Minibinder substitutions against a Shewanella CheY-like receiver domain-containing protein

Target sequence: MLDNIKNAPSLNGFNVLLVDDVNINLVLGKRLLTKLGVNVDIADSGAQCLEKMNLNDYHLILLDIQMEPMTGLETMARIRKQARWNQVSIVAVSSSLTEEVISQCRAFSVEQFLKRPFLKADLEAVLSSVAKKG

Starting minibinder, 64 residues: MGEGEEEEEEEEEEEEQLRRDLRVLYRQFRKEMREVAAASRSSRRELRREVIKRVRIYKKILLD

The site was a largely hydrophobic surface bordered by the target's Arg31 and Lys35. On binder helix 1, Asp21 lay against target Val27 and formed a salt bridge with Arg31, while Val24, Leu25 and Gln28 gathered around target Ile24. On helix 2, Ile57, Tyr58, Ile61 and Leu62 together covered target Leu28, Leu32, Pro117 and Leu119. All structures and binding effects described here were computed by prediction, with no laboratory measurement. Substitutions always refer to the binder.

1. With the starting design as the baseline, p.Glu10Arg with p.Leu62Ile raised predicted affinity. Leu62 had touched target Leu28; Ile62 also reached Val27 and Arg31 and kept the backbone hydrogen bond to Arg31. Binder Ile61 gained a backbone hydrogen bond to target Lys35, while Ile57 and Tyr58 left target Pro117. Position 10, on helix 1, made no lasting contact either way, so Ile62 seemed the likelier cause. Both substitutions were carried forward.

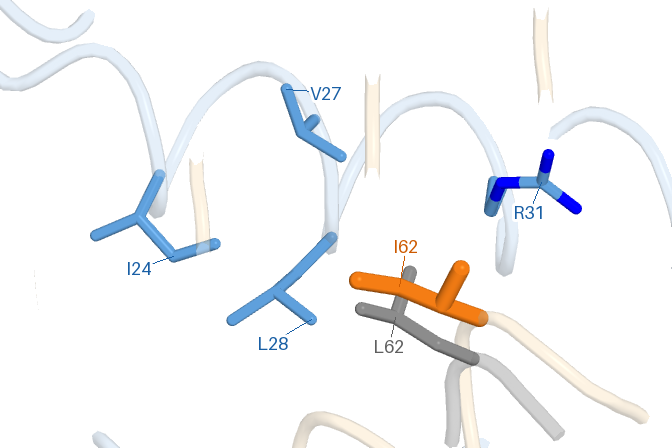
p.Leu62Ile is shown with the old side chain gray, the new one orange and target Ile24, Val27, Leu28 and Arg31 blue. Dashes in these pictures mark polar contacts in a single prediction; only those that persist from model to model count as bonds in the text.

2. The variant with p.Asp21Phe and p.Ile62Leu lost much of its predicted affinity and could not be placed reliably on the target. Phenylalanine could not form the salt bridge to target Arg31, and leucine probably undid the wider packing at position 62.

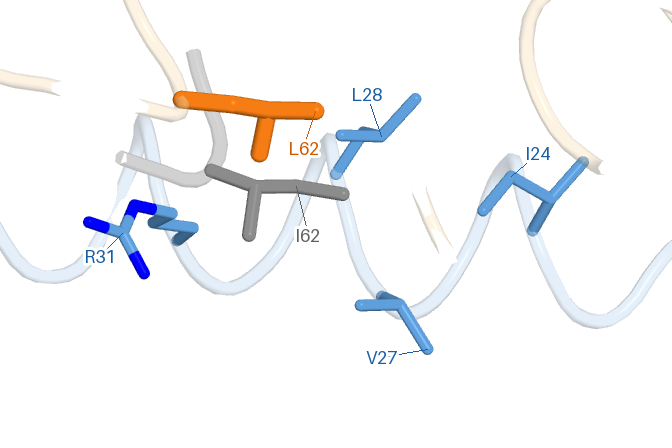
p.Ile62Leu is shown beside target Ile24, Val27, Leu28 and Arg31.

3. Between the running best and the variant with p.Glu16Ala and p.Leu25Phe, the better predicted binder was by far the running best. On helix 1, Glu16 had made no stable contact, whereas Leu25 had rested on target Ile24. The variant had no dependable binding mode to show which change mattered.

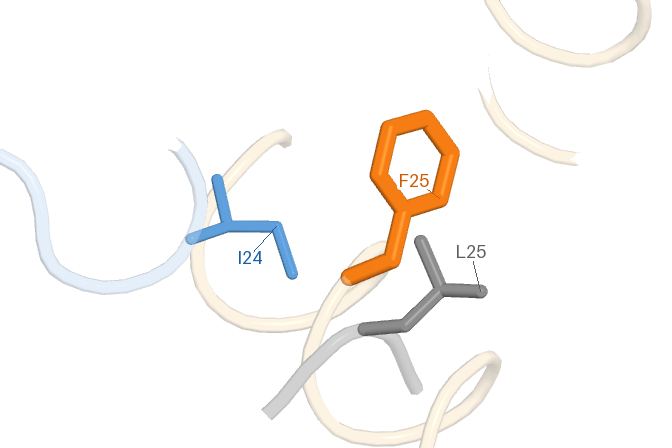
p.Leu25Phe is shown beside target Ile24.

4. When p.Asp21Glu was introduced, predicted binding was greatly weakened and the binder's placement became uncertain. Glutamate kept the charge but added a methylene group, suggesting that pairing with target Arg31 while lying against Val27 depended on aspartate's shorter reach.

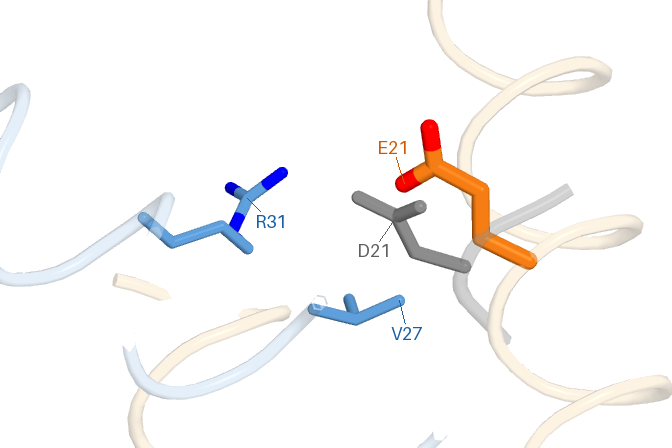
p.Asp21Glu is shown with target Val27 and Arg31.

5. According to the prediction, the p.Leu25Met variant bound far worse than the running best. No well-defined complex emerged. Methionine is also hydrophobic, but its flexible, unbranched chain may have supported the contact with target Ile24 less well than leucine.

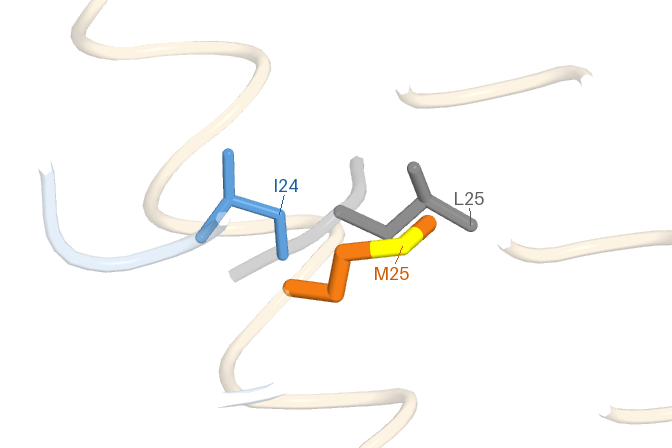
p.Leu25Met is shown next to target Ile24.

6. Relative to the running best, p.Ile62Thr made the modelled interaction much weaker, with no settled docking. Threonine kept isoleucine's beta branch but was smaller and polar, probably a poor match for target Val27 and Leu28.

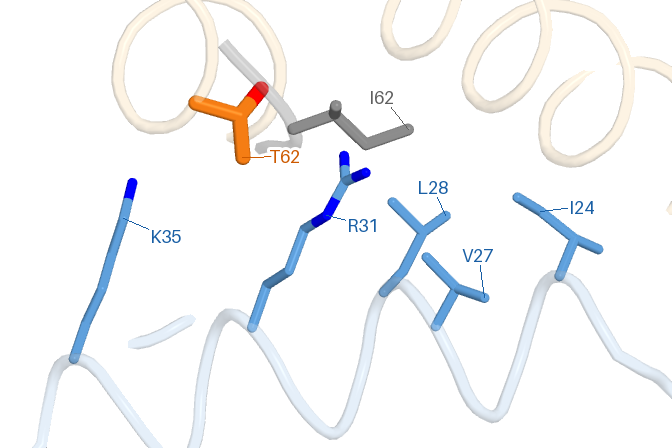
p.Ile62Thr is shown with target Val27, Leu28, Arg31 and Lys35.

7. Against the running best, p.Asp21Gln, p.Leu25Ile, p.Tyr58Phe and p.Asp64Glu together sharply lowered predicted affinity. Neutral glutamine ruled out the salt bridge to target Arg31. The other changes affected residues touching target Ile24 and Leu28, and the terminal loop's backbone hydrogen bond to Lys35. Placement was unreliable, and the effects could not be separated.

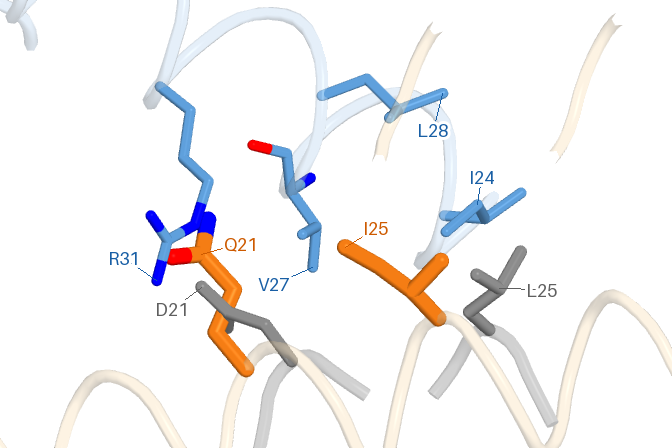
p.Asp21Gln and p.Leu25Ile are overlaid on the earlier pose, near target Ile24, Val27, Leu28 and Arg31.

8. The variant with p.Val24Ile and p.Ile62Leu lost a great deal of computed affinity and had no clear binding mode. Binder Val24 had fitted against target Asn23, Ile24 and Val27. An extra carbon may have crowded that spot, although the reshaping at position 62 could equally have been responsible.

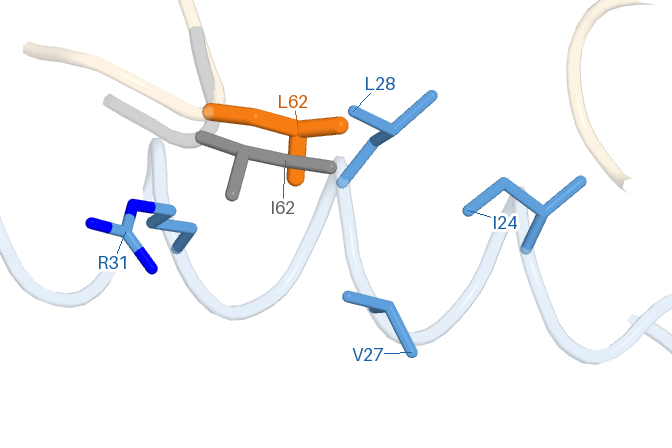
p.Ile62Leu is shown among target Ile24, Val27, Leu28 and Arg31.

9. Between the running best and the variant with p.Gln17Glu, p.Val24Phe, p.Gln28His and p.Asp64Gly, the prediction strongly favored the running best. Binder Gln17 had only grazed target Arg31, and Gln28 had leaned on target Ile24. A bulky ring at position 24 or a floppier terminus near target Lys35 might have hurt, but the complex was too uncertain to tell.

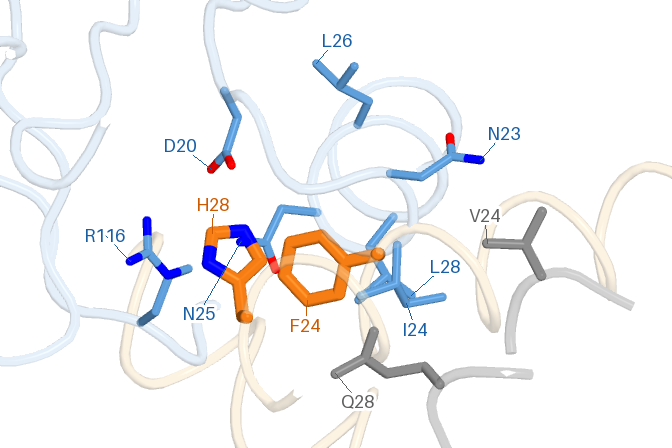
p.Val24Phe and p.Gln28His are overlaid on the earlier pose, with target residues including Asn23, Ile24 and Leu28.

10. When p.Leu18Ile, p.Leu25Gln, p.Ile62Leu and p.Asp64Gly were introduced, predicted binding was severely weakened, leaving no trustworthy arrangement. Leu18 on helix 1 had scarcely reached target Arg31. Placing a polar amide by target Ile24 and altering the packing on Val27 and Leu28 seemed likelier causes, though neither was isolated here.

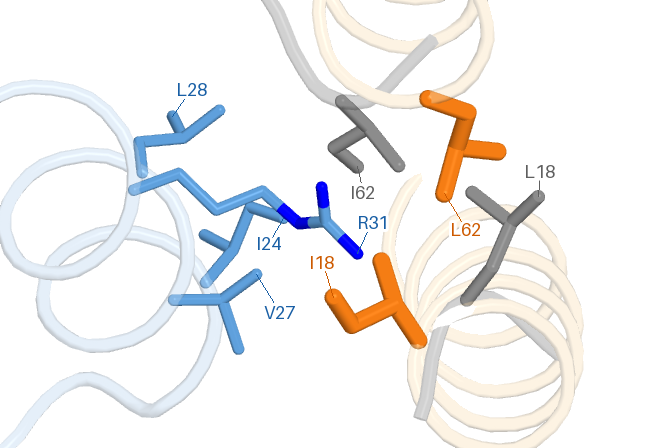
p.Ile62Leu and p.Leu18Ile are overlaid on the earlier pose, near target Ile24, Val27, Leu28 and Arg31.

11. According to the prediction, the variant with p.Gln17Tyr and p.Tyr58Ala bound about as well as the running best. Tyr17, like glutamine, only brushed target Arg31. Ala58 kept tyrosine's contact with target Leu28 but lost Ile24, suggesting that the ring was dispensable. Neither substitution was kept.

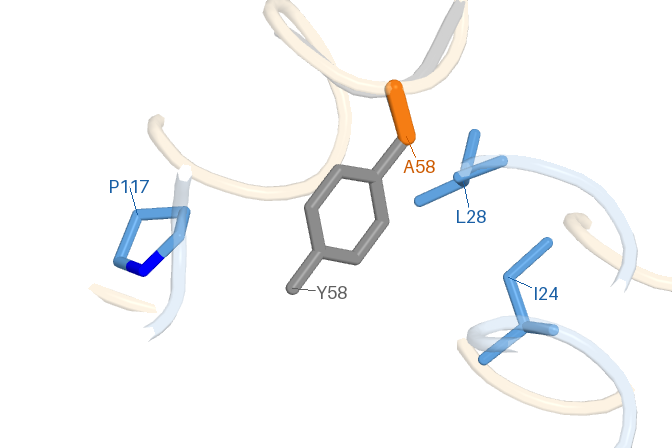
p.Tyr58Ala is shown with target Ile24, Leu28 and Pro117.

12. Relative to the running best, p.Lys53Arg made the predicted interaction stronger. Neither residue at this helix 2 position touched the target consistently, so the contacts did not explain the gain. The substitution was carried forward.

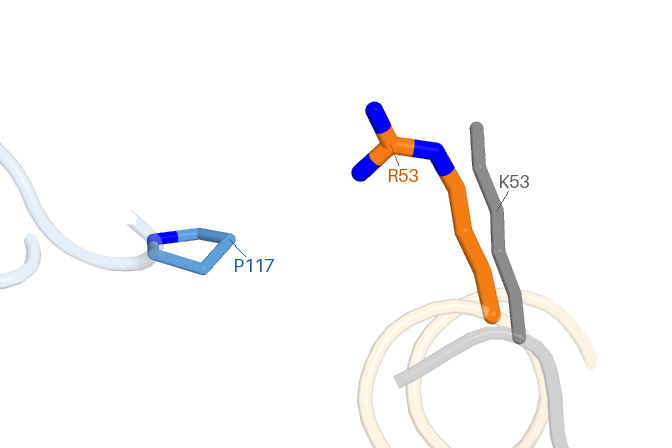
p.Lys53Arg is shown with target Pro117.

13. With the running best as the baseline, p.Ile61Val with p.Asp64Trp greatly lowered predicted affinity, and docking became uncertain. Ile61 had nestled among target Leu28, Leu32 and Leu119, while Asp64 had only skimmed Lys35. Valine may have underfilled that leucine patch, or the large terminal tryptophan may have interfered.

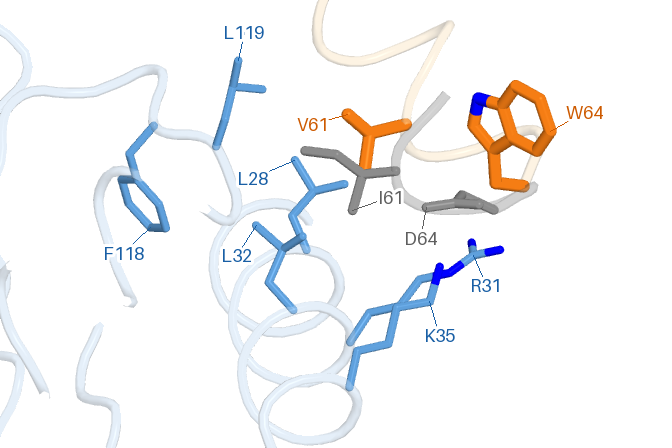
p.Ile61Val and p.Asp64Trp are shown with target Leu28, Leu32, Lys35 and Leu119.

14. The variant with p.Leu25Met and p.Gln28Arg lost much of its modelled affinity and lacked a reliable placement. Both original residues had touched target Ile24. Methionine alone had been costly in variant 5, so arginine's own effect remained unknown.

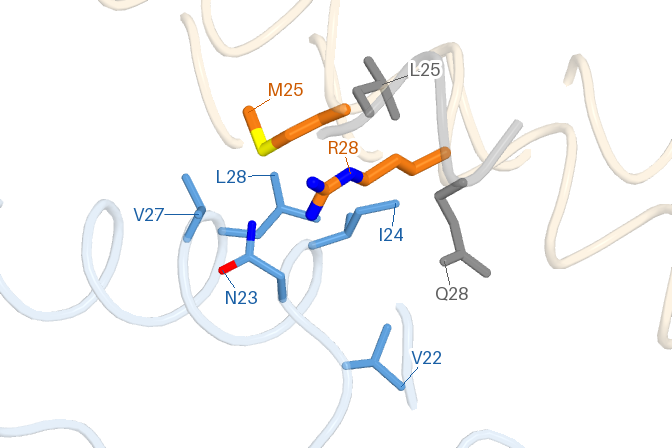
p.Gln28Arg and p.Leu25Met are shown with target residues including Val22, Asn23 and Ile24.

15. Between the running best and the p.Ile62Leu variant, the better predicted binder was the running best, by a wide margin. Leucine kept target Leu28 and the backbone bond to Arg31, but traded packing on Val27 and Arg31 for Ile24. The binder shifted: its Asp21 lost target Val27 and the salt bridge, and its Val24 left target Asn23. New contacts, including a hydrogen bond from binder Gln28 to target Asn25, did not compensate. Isoleucine's shape apparently helped hold both helices in register.

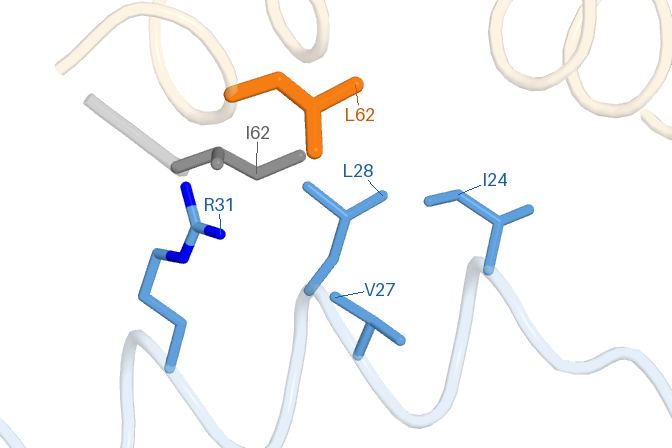
p.Ile62Leu is shown against target Ile24, Val27, Leu28 and Arg31.

16. When p.Leu25Phe, p.Tyr26Arg, p.Gln28His and p.Val55Ala were introduced, predicted binding was improved. His28 lay against target Ile24 as glutamine had, while Phe25 touched it more faintly than leucine. Positions 26 (helix 1) and 55 (helix 2) made no lasting contact before or after. The contacts did not explain the gain, and Phe25 and His28 had each appeared in a much poorer variant, so the accompanying changes probably mattered. All four were carried forward.

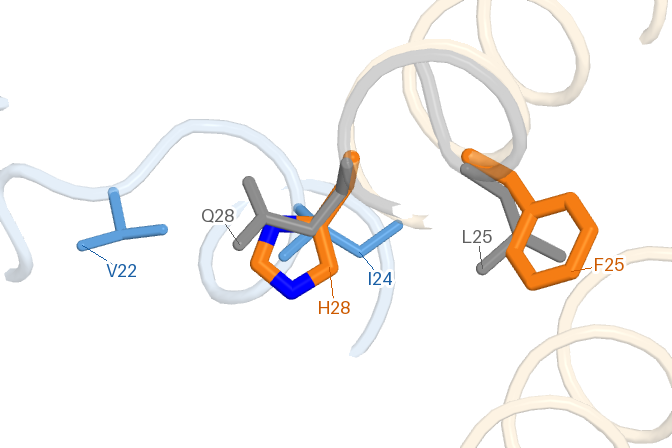
p.Gln28His and p.Leu25Phe are shown with target Val22 and Ile24.

17. According to the prediction, the p.Asp21Phe variant bound far worse than the running best. No credible complex formed. The bulky, uncharged ring could not pair with target Arg31 and may have fitted poorly beside Val27.

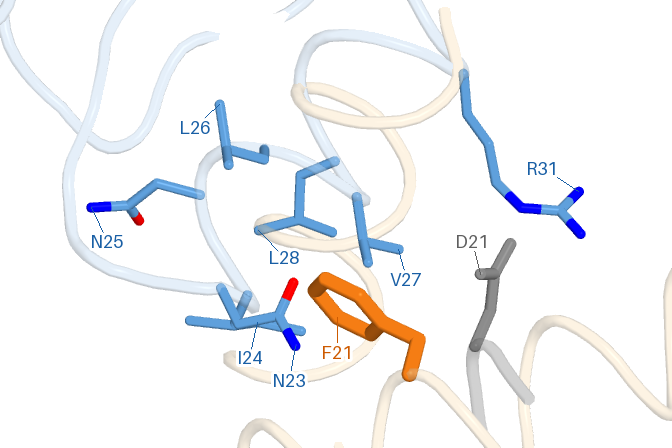
p.Asp21Phe is overlaid on the earlier pose, with target residues including Ile24, Val27 and Arg31.

18. Relative to the running best, p.Gln17Glu left the predicted interaction about as strong. Glutamate added a glancing contact with target Lys30 to the one with Arg31, but formed no salt bridge, perhaps because it sat too near the rim. It was not kept.

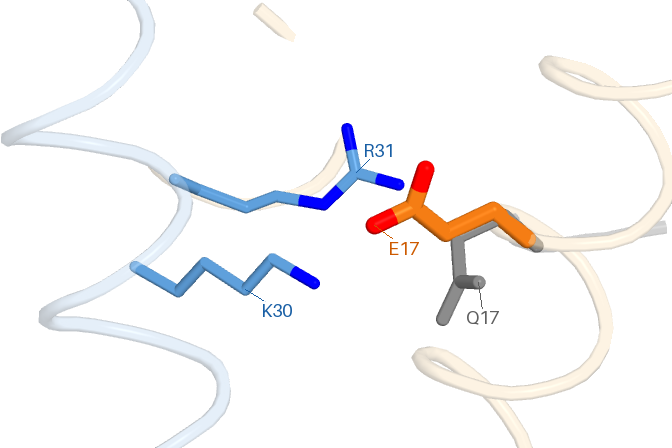
p.Gln17Glu is shown with target Lys30 and Arg31.

19. Against the running best, p.Asp21Phe, p.His28Gln, p.Ile61Thr and p.Ile62Val together steeply lowered predicted affinity, leaving the placement unresolved. Phe21 alone had sufficed for such a loss. Shrinking both isoleucines, and making one polar, probably also thinned the packing around target Leu28, while Gln28 restored an earlier neighbor of target Ile24.

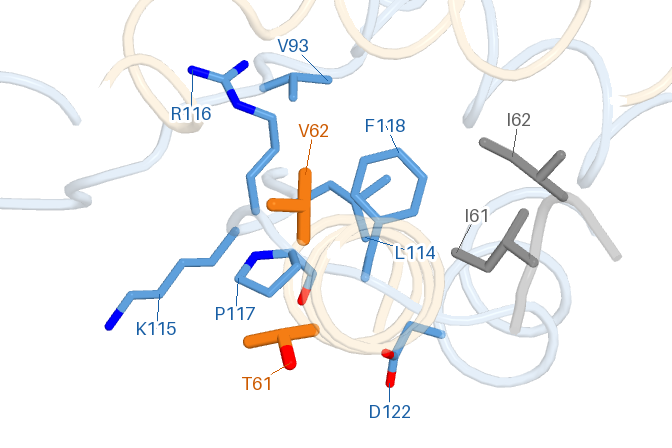
p.Ile61Thr and p.Ile62Val are overlaid on the earlier pose, with target residues including Arg116, Pro117 and Phe118.

The best design overall was variant 16, which carried p.Glu10Arg, p.Leu25Phe, p.Tyr26Arg, p.Gln28His, p.Lys53Arg, p.Val55Ala and p.Leu62Ile. It was predicted to bind far better than the starting design, with a confidently modelled interface.

Final sequence: MGEGEEEEEREEEEEEQLRRDLRVFRRHFRKEMREVAAASRSSRRELRREVIRRARIYKKIILD

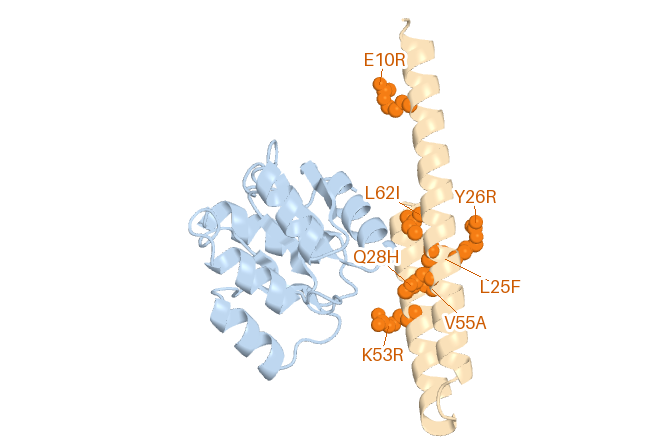
The final complex is shown with the target pale blue, the binder pale orange and side chains that differ from the start as orange spheres.

The predictions favored a binder with a short acidic side chain beside closely fitted hydrophobic ones. The clearest preferences were aspartate at position 21, paired with target Arg31, and isoleucine at 62, against target Val27, Leu28 and Arg31. Binder Val24 and Ile61 completed the core, facing target Ile24 and the Leu28 and Leu32 patch respectively, although both were changed only in combinations. Backbone hydrogen bonds tied the end of helix 2 to target Arg31 and Lys35.

Near target Ile24, the predictions accepted leucine at binder position 25 with glutamine at 28, or phenylalanine with histidine in the setting of variant 16. Positions 17 and 58 appeared tolerant, and arginine was favored over lysine at 53 without any steady contact. The substitutions to avoid, each predicted to be very costly alone, were glutamate or phenylalanine at 21, methionine at 25, and leucine or threonine at 62. At those positions, preserving charge or hydrophobicity was not enough, and side-chain shape appeared to matter too.